# Mutations in a minibinder modelled against a Jeotgalibaca general stress protein

An aspartate stood out at this site, placed in a target loop just beyond a short nonpolar run of alanine, valine and phenylalanine. The target was a general stress protein from Jeotgalibaca, possibly a single domain of it, and the binder was a 64-residue minibinder. All structures and outcomes described here were computed, with no binding measurement behind them.

Target sequence: MKEEKWTQKEKIKKIIALTKDIKIALFTTIAPEGIVTRPMVTQQTEFDGVLWFFTFEDTAKIEEIRENSNVNIAYADKKDTFVSIRGTAEVVKDDAKKEALWNKAYEAVFDTHYDDPKLVLIKVQVESAEFWESGSTLKTAFRFVTNMLGKDHKDLGTNETVEFDE

Starting binder sequence: SEEERREDVRLLSLAAYNASNGDVRGFRRRVRKIAELYGFNEAQIDEMVDAATVDFYAAEKAKQ

The predicted pose of the binder on its target:
Amino acid sequence: MKEEKWTQKEKIKKIIALTKDIKIALFTTIAPEGIVTRPMVTQQTEFDGVLWFFTFEDTAKIEEIRENSNVNIAYADKKDTFVSIRGTAEVVKDDAKKEALWNKAYEAVFDTHYDDPKLVLIKVQVESAEFWESGSTLKTAFRFVTNMLGKDHKDLGTNETVEFDE
Amino acid sequence: SEEERREDVRLLSLAAYNASNGDVRGFRRRVRKIAELYGFNEAQIDEMVDAATVDFYAAEKAKQ
Repeated sequence: MKEEKWTQKEKIKKIIALTKDIKIALFTTIAPEGIVTRPMVTQQTEFDGVLWFFTFEDTAKIEEIRENSNVNIAYADKKDTFVSIRGTAEVVKDDAKKEALWNKAYEAVFDTHYDDPKLVLIKVQVESAEFWESGSTLKTAFRFVTNMLGKDHKDLGTNETVEFDE
Repeated sequence: SEEERREDVRLLSLAAYNASNGDVRGFRRRVRKIAELYGFNEAQIDEMVDAATVDFYAAEKAKQ
């Protein structure tokens, strides 16, 4: 019997490879009127199970996240790559993290600098990812270990990381 | 290529629309900065900002 195994590091590298050239992600939140989606700049050079997004604090999505932290992040390109990521969002004010993530594209899109007090980060802890690749009809699904809401690994119902040979 | 750069400007302008929160002057300024980042000249930038402004108003109308 052959078993494919994916370490958390390999899963991370796979998601990076699928999304590295996709500049816009569809960010979905739960609002009182239903499920809402908007395009957001995605240009993260490092992915460690967490996705980061810049936004202005005085927007509806911030209040939506505070009321319901469940989000979806979707990527699609013209090469038939599709990625759907489920996660939990948190609003973060951290100028050091903003500086570390900043680049010229963010400066242009937001028309400001990383130290603007209106500019906040959304931290998305990735819980699972599903993707379809160019040339394949098969879906692949990854689960990620999270520490959402201060719960330990045990409260998530698994003793395993995202590796299949455990 | 210029075609790839124009596509990048259009894609980032989607995020700029979201960031502008209905402020057309702010949106136009963001699109201009994006086009400058991609190396377009003044005439090209004016054209792109004007085209994006048409899309801005269409998108604002659809919210109503």

In the starting model, the binder's second helix lay along target residues Lys104 to Phe110 and the loop aspartate, Asp111. Its first helix reached target strand residues Arg38, Pro39 and Val41 and the loop lysines Lys23 and Lys78. Each mutant was made from, and compared with, the best design up to that point, called the parent sequence.

## Arg30Leu + Ile34Trp

With Arg30Leu + Ile34Trp, the binder's predicted hold on the target was far looser than that of the parent sequence. In the second helix, Arg30 had donated hydrogen bonds to the target backbone at Val109 and Phe110 and rested against Val109 and Asp111, while Ile34 had covered target Ala108 and Val109. The mutant could not be placed reliably on the target. A leucine side chain cannot form hydrogen bonds, and tryptophan may have been too bulky, but their effects could not be separated. Both mutations were discarded.

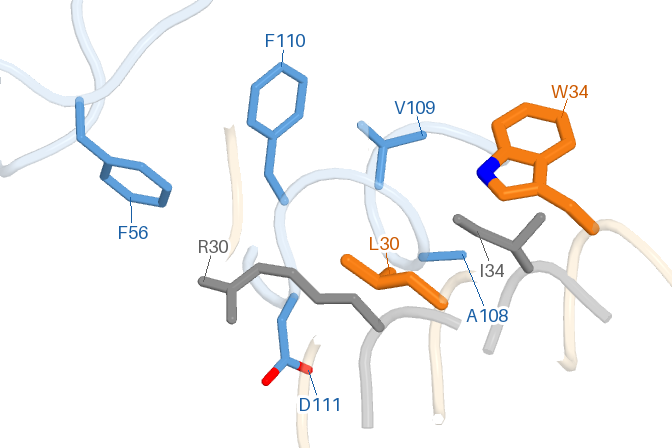
Arg30Leu + Ile34Trp near target Phe56 and Ala108 to Asp111, with old side chains in gray, new ones in orange and target residues in blue. Here and below, any dashes link polar atoms that lie close in one sampled model; only those that persist from model to model count as bonds in the text.

## Leu11Asp

The Leu11Asp mutation increased the binder's predicted affinity. Position 11, in the first helix, only grazed target Ile24 as either leucine or aspartate, so direct contacts did not explain the gain. A small charged side chain may have suited this marginal position, where leucine seemed to bury little of its surface. Asp11 entered the parent sequence.

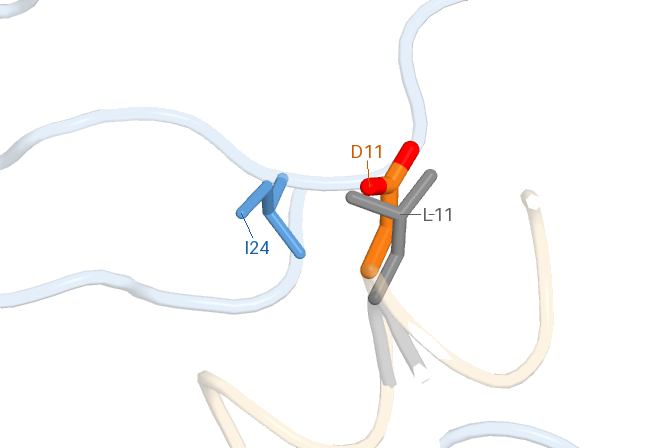
Leu11Asp beside target Ile24.

## Arg29Tyr + Arg30Trp

Given Arg29Tyr + Arg30Trp, the binder was expected to bind much worse. In the second helix, Arg29 had leaned on target Asp111 and formed a salt bridge with it, next to the backbone hydrogen bonds of Arg30. No dependable binding geometry emerged for the mutant. The aromatic pair removed positive charge beside an acidic residue and replaced flexible side chains with rigid rings, and either change could have contributed. The parent sequence kept both arginines.

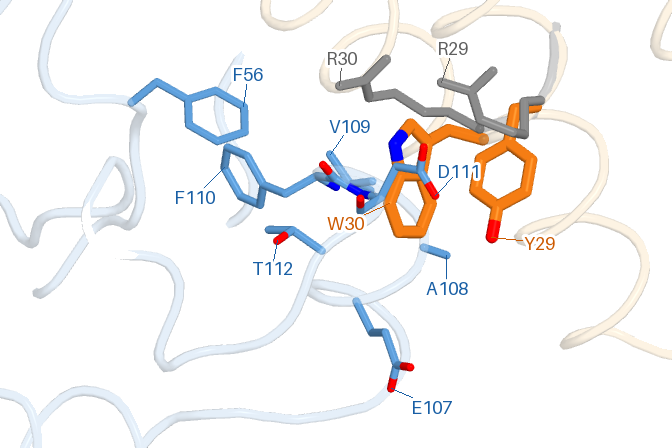
Arg29Tyr + Arg30Trp, overlaid on the earlier design's pose, near target Phe56 and Glu107 to Thr112.

## Tyr38Ser

For Tyr38Ser, the computed binding verdict was unfavorable. Tyr38, in the binder's second helix, had brushed target Lys23, whereas serine made no persistent contact with the target. So light a touch hardly accounted for the loss, and the ring may also have supported the binder's own fold. Tyr38 was retained.

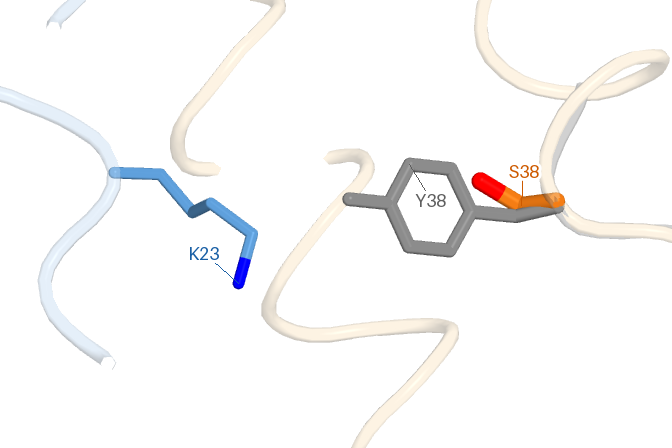
Tyr38Ser beside target Lys23.

## Asp11Phe

Asp11Phe left the modelled hold on the target much looser than in the parent sequence. Like aspartate, phenylalanine only skimmed target Ile24, so the contacts offered no explanation. Taken with the earlier leucine, the result suggested that a large nonpolar side chain gained nothing at this edge of the interface and that an acidic one fitted better. Asp11 stayed.

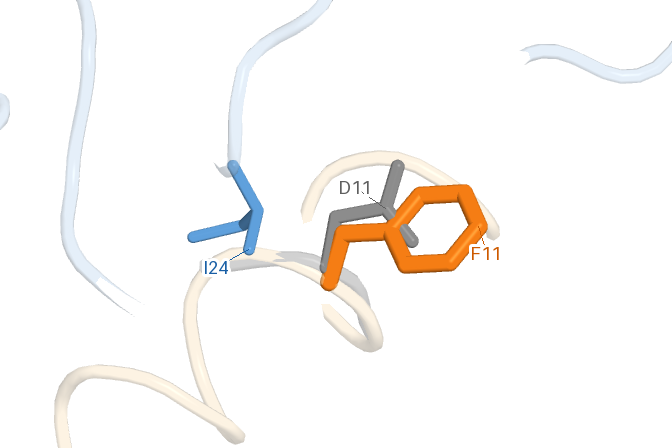
Asp11Phe beside target Ile24.

## Lys33Glu

Lys33Glu sharply decreased the predicted affinity. Lys33, in the binder's second helix, had lain against target Ala108 and formed a salt bridge with Asp111. Glutamate preserved the Ala108 contact but brought its negative charge close to that of Asp111. Repulsion between the carboxylates was a likely cause, and the mutation was dropped.

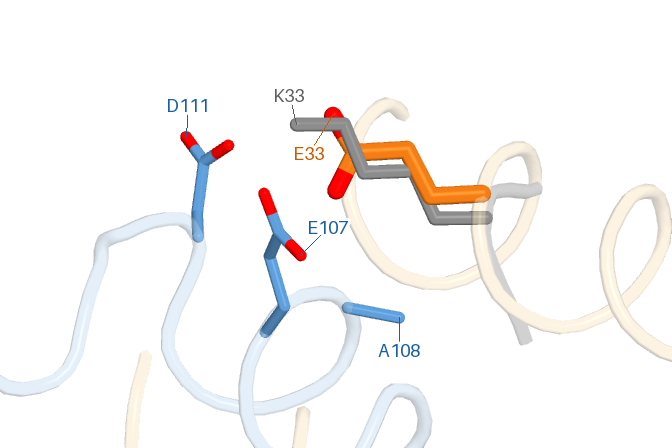
Lys33Glu near target Glu107, Ala108 and Asp111.

## Asn18Glu

A binder carrying Asn18Glu was predicted to bind better. Asn18, in the first helix, had rested on target Arg38. Glutamate kept that contact and added a salt bridge to target Lys61, while binder Ala15 settled against target Val41. The longer, negatively charged side chain plausibly complemented this basic part of the site better than a neutral amide. Glu18 joined Asp11 in the parent sequence.

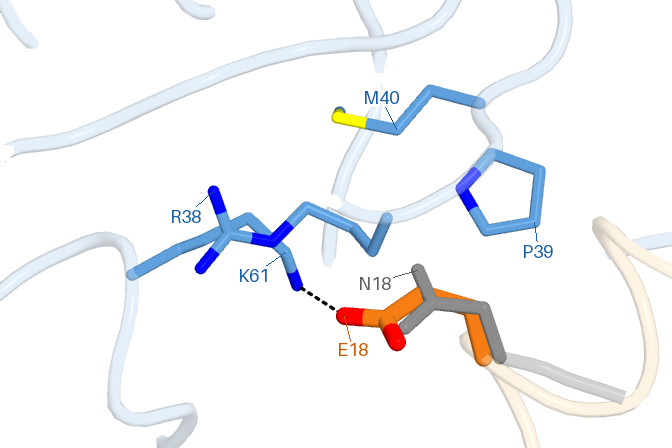
Asn18Glu near target Arg38, Pro39, Met40 and Lys61.

## Lys33Leu

The predicted verdict on Lys33Leu was neutral, with binding about level with the parent sequence. In this background Lys33 lay against both Ala108 and Asp111 of the target. Leucine maintained that packing without the salt bridge to Asp111, and binder Arg30 gained contact with target Phe110. Positive charge at position 33 therefore appeared dispensable when the packing survived, which suggested that glutamate had done more harm than merely removing a salt bridge. With no gain, Lys33 was kept.

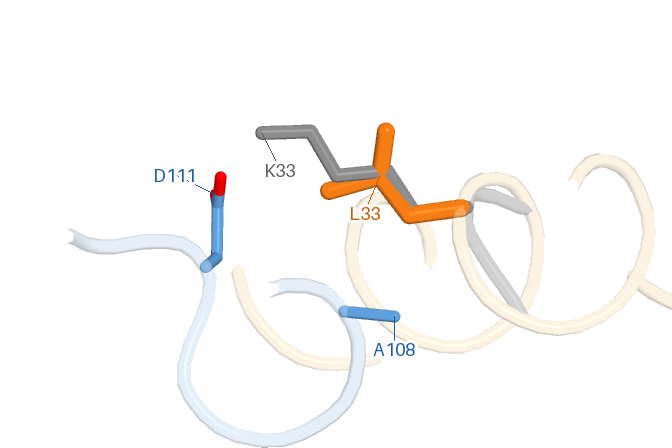
Lys33Leu beside target Ala108 and Asp111.

## Arg30Glu

Arg30Glu gave a far looser predicted hold than the parent sequence, and the mutant's position on the target was uncertain. Glutamate could not replace arginine as a hydrogen-bond donor to the backbone of target Val109 and Phe110, and it would have placed negative charge near Asp111. This single mutation showed that a change at position 30 alone could unsettle the modelled complex. It was not carried forward.

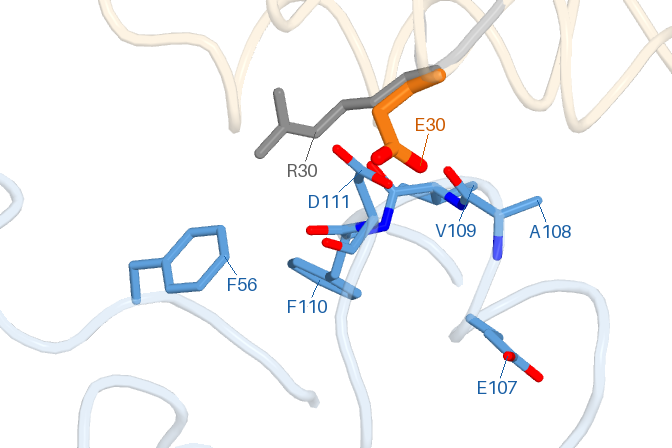
Arg30Glu, overlaid on the earlier design's pose, near target Phe56 and Glu107 to Asp111.

## Leu14Ala + Arg29Tyr

Together, Leu14Ala + Arg29Tyr lowered the computed affinity. Alanine in the first helix still met target Pro39, as Leu14 had, though with a smaller side chain. Tyr29 still lay on target Asp111 but could not form the arginine's salt bridge, and binder Ala15 lost its contact with target Val41. Neither mutation could be assigned the loss alone. A defined complex did persist with Tyr29, hinting that the change at position 30 had been the more disruptive part of Arg29Tyr + Arg30Trp. The parent sequence was unchanged.

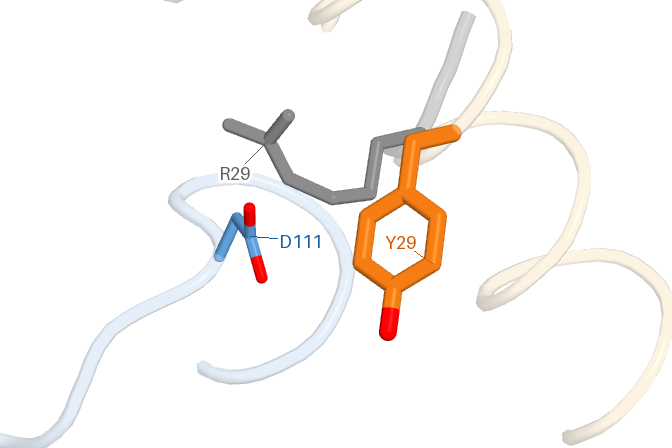
Arg29Tyr beside target Asp111.

## Asp11Phe in the Glu18 background

Introduced into the parent sequence that now held Glu18, Asp11Phe was expected to bind worse. Both side chains again made only glancing contact with target Ile24. The penalty was smaller than before and still had no evident cause in the contacts, but its direction was the same in both backgrounds. Asp11 was retained.

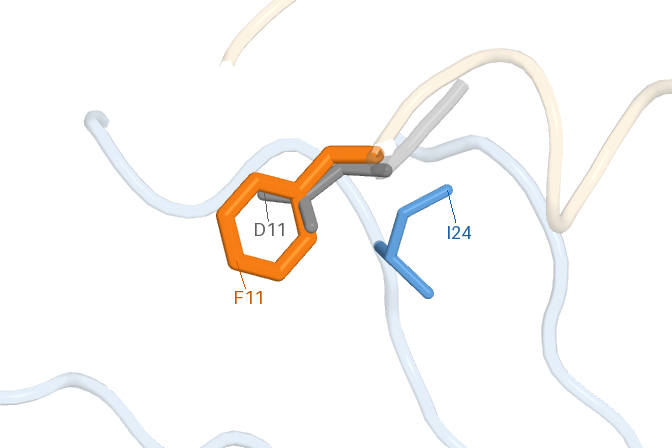
Asp11Phe next to target Ile24.

## Leu12Ile + Ile34Ala

For Leu12Ile + Ile34Ala, the modelled verdict was strongly unfavorable. Leu12, in the first helix, had packed against target Val41 and Val109, whereas isoleucine only grazed Ile24 and Val109. In the second helix, Ala34 scarcely reached target Ala108 and lost the Val109 contact that Ile34 had made.

Binder Ala15 and Ala19 gained contact with target Val109, and Arg30 with Ala108, but these evidently did not compensate. Thinner nonpolar packing from both helices was the likely explanation, although the share of each mutation was unknown. Neither was kept.

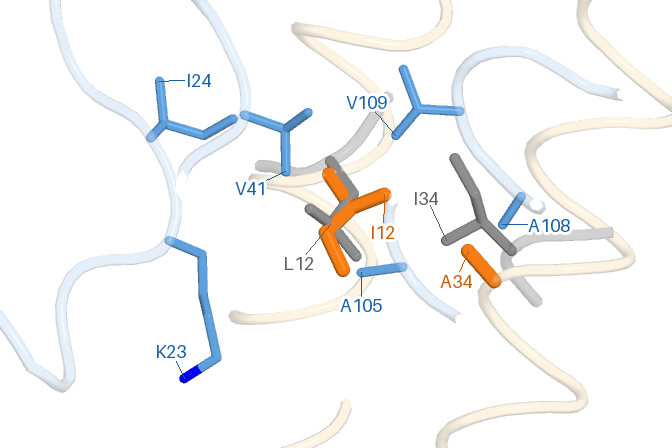
Leu12Ile + Ile34Ala among target Lys23, Ile24, Val41, Ala105, Ala108 and Val109.

## Arg30Tyr

With Arg30Tyr, the predicted hold was far looser than that of the parent sequence, and no trustworthy bound arrangement was found. Tyrosine can donate a hydrogen bond, but its rigid, uncharged ring probably could not reproduce the way arginine engaged the target backbone at Val109 and Phe110 beside Asp111. Leucine, tryptophan and glutamate likewise lacked that long, cationic donor. Arg30 remained.

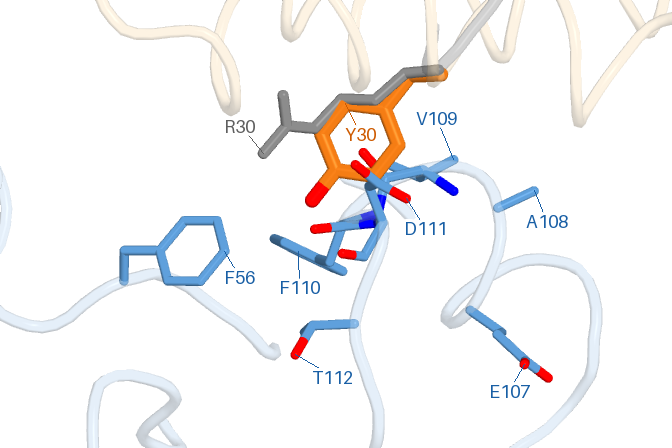
Arg30Tyr, overlaid on the earlier design's pose, near target Phe56 and Glu107 to Thr112.

## Leu12Asp

Leu12Asp reduced the predicted affinity. Aspartate kept the contact with target Val109 and gave up Val41, instead lying against target Lys23 and forming a salt bridge with it. Binder Tyr38 gained a hydrogen bond to the same lysine, while Asp8 no longer packed against Lys23, nor Arg29 against Asp111. The new polar interactions apparently did not repay the loss of a leucine spanning the target valines, an arrangement also missing from the Ile12 mutant. Leu12 was kept.

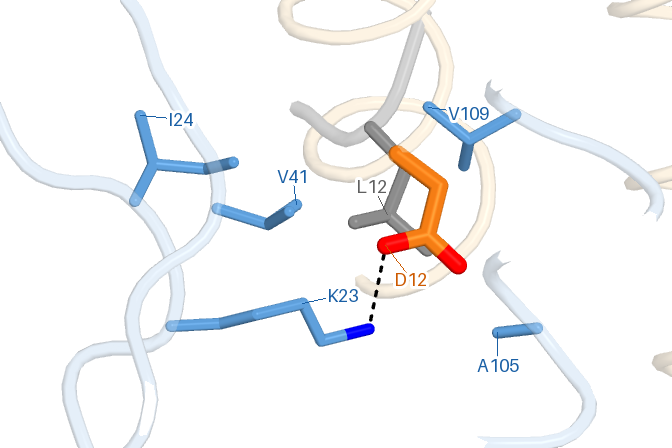
Leu12Asp among target Lys23, Ile24, Val41, Ala105 and Val109.

## Lys33Val

Given Lys33Val, the binder was expected to bind far worse. Valine still touched target Ala108 but lost both the packing and the salt bridge with Asp111. Because leucine had been tolerated, the missing charge was an insufficient explanation. Valine's shorter reach may have mattered, as may its branching close to the backbone, which suits helices poorly. The parent sequence retained Lys33.

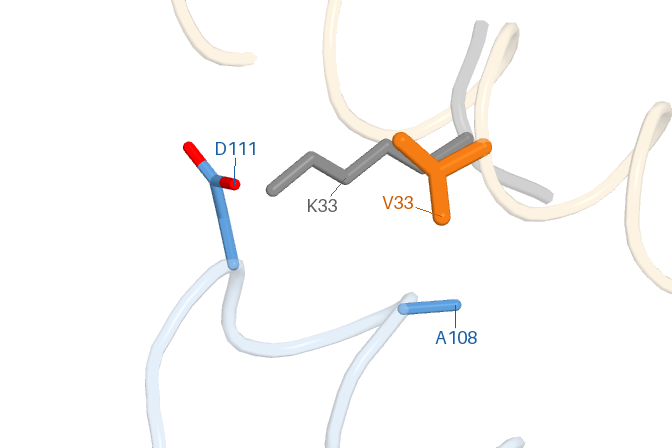
Lys33Val beside target Ala108 and Asp111.

## Ala15Gly + Gly26Ala

For Ala15Gly + Gly26Ala, the computed verdict was favorable. Ala15, in the first helix, had rested on target Val41, while glycine made only light contact with Ile24, Val41 and Val109. Position 26, in the second helix, had no lasting target contact before or after. Elsewhere, binder Ala19 gained contact with target Phe56 and Arg30 with Phe110, while Arg29 ceased to pack against Asp111.

Removing a methyl group at position 15 may have let the binder settle differently, and alanine at position 26 may have steadied its helix. Neither was tested alone, so the gain belonged to the pair. Both were carried forward.

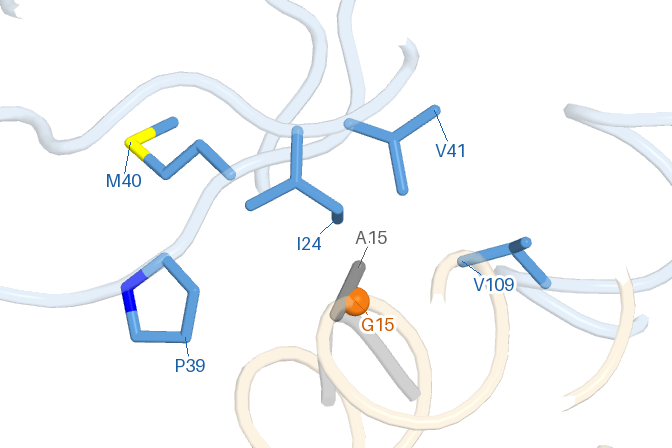
Ala15Gly near target Ile24, Pro39, Met40, Val41 and Val109.

## The resulting design

The best design combined Leu11Asp + Ala15Gly + Asn18Glu + Gly26Ala. It was predicted to bind far better than the starting binder, and its interface was modelled with confidence.

Final binder sequence: SEEERREDVRDLSLGAYEASNGDVRAFRRRVRKIAELYGFNEAQIDEMVDAATVDFYAAEKAKQ

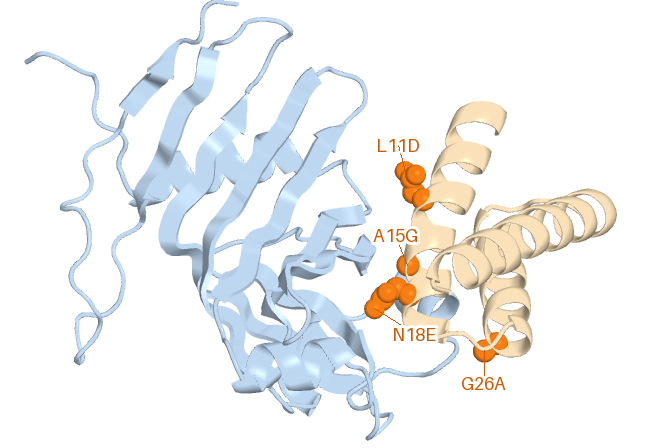
The whole final complex, with the target in pale blue, the binder in pale orange and side chains that differ from the start as orange spheres.

## What the predictions favored at this site

The clearest preference was for arginine at binder position 30, hydrogen bonded to the target backbone at Val109 and Phe110. Every mutant lacking it lost a reliable placement. Binder Arg29 and Lys33 formed salt bridges with target Asp111, although Arg29 was never changed alone. At position 33, the predictions favored a side chain long enough to pack against both Ala108 and Asp111, with lysine or leucine acceptable and valine or glutamate best avoided.

Around target Val109, the models favored nonpolar packing from binder Leu12, which also reached Val41, and Ile34, which also covered Ala108, though the evidence for Ile34 came only from paired mutations. Binder Leu14 on target Pro39, Ala19 on Phe56 and Phe110, and Leu37 on Lys104 and Ala105 extended this surface without being tested individually.

Toward the target's basic residues, the predictions favored glutamate at binder position 18, beside Arg38 and Lys61, while the unchanged Glu7 and Asp8 paired with target Lys78 and Lys23. At the binder's margins, aspartate was preferred to leucine or phenylalanine at position 11, tyrosine to serine at position 38, and Gly15 with Ala26 as a pair. The predictions argued against acidic side chains facing target Asp111, aromatic replacements for binder Arg30, and trading the nonpolar packing of Leu12 for a salt bridge.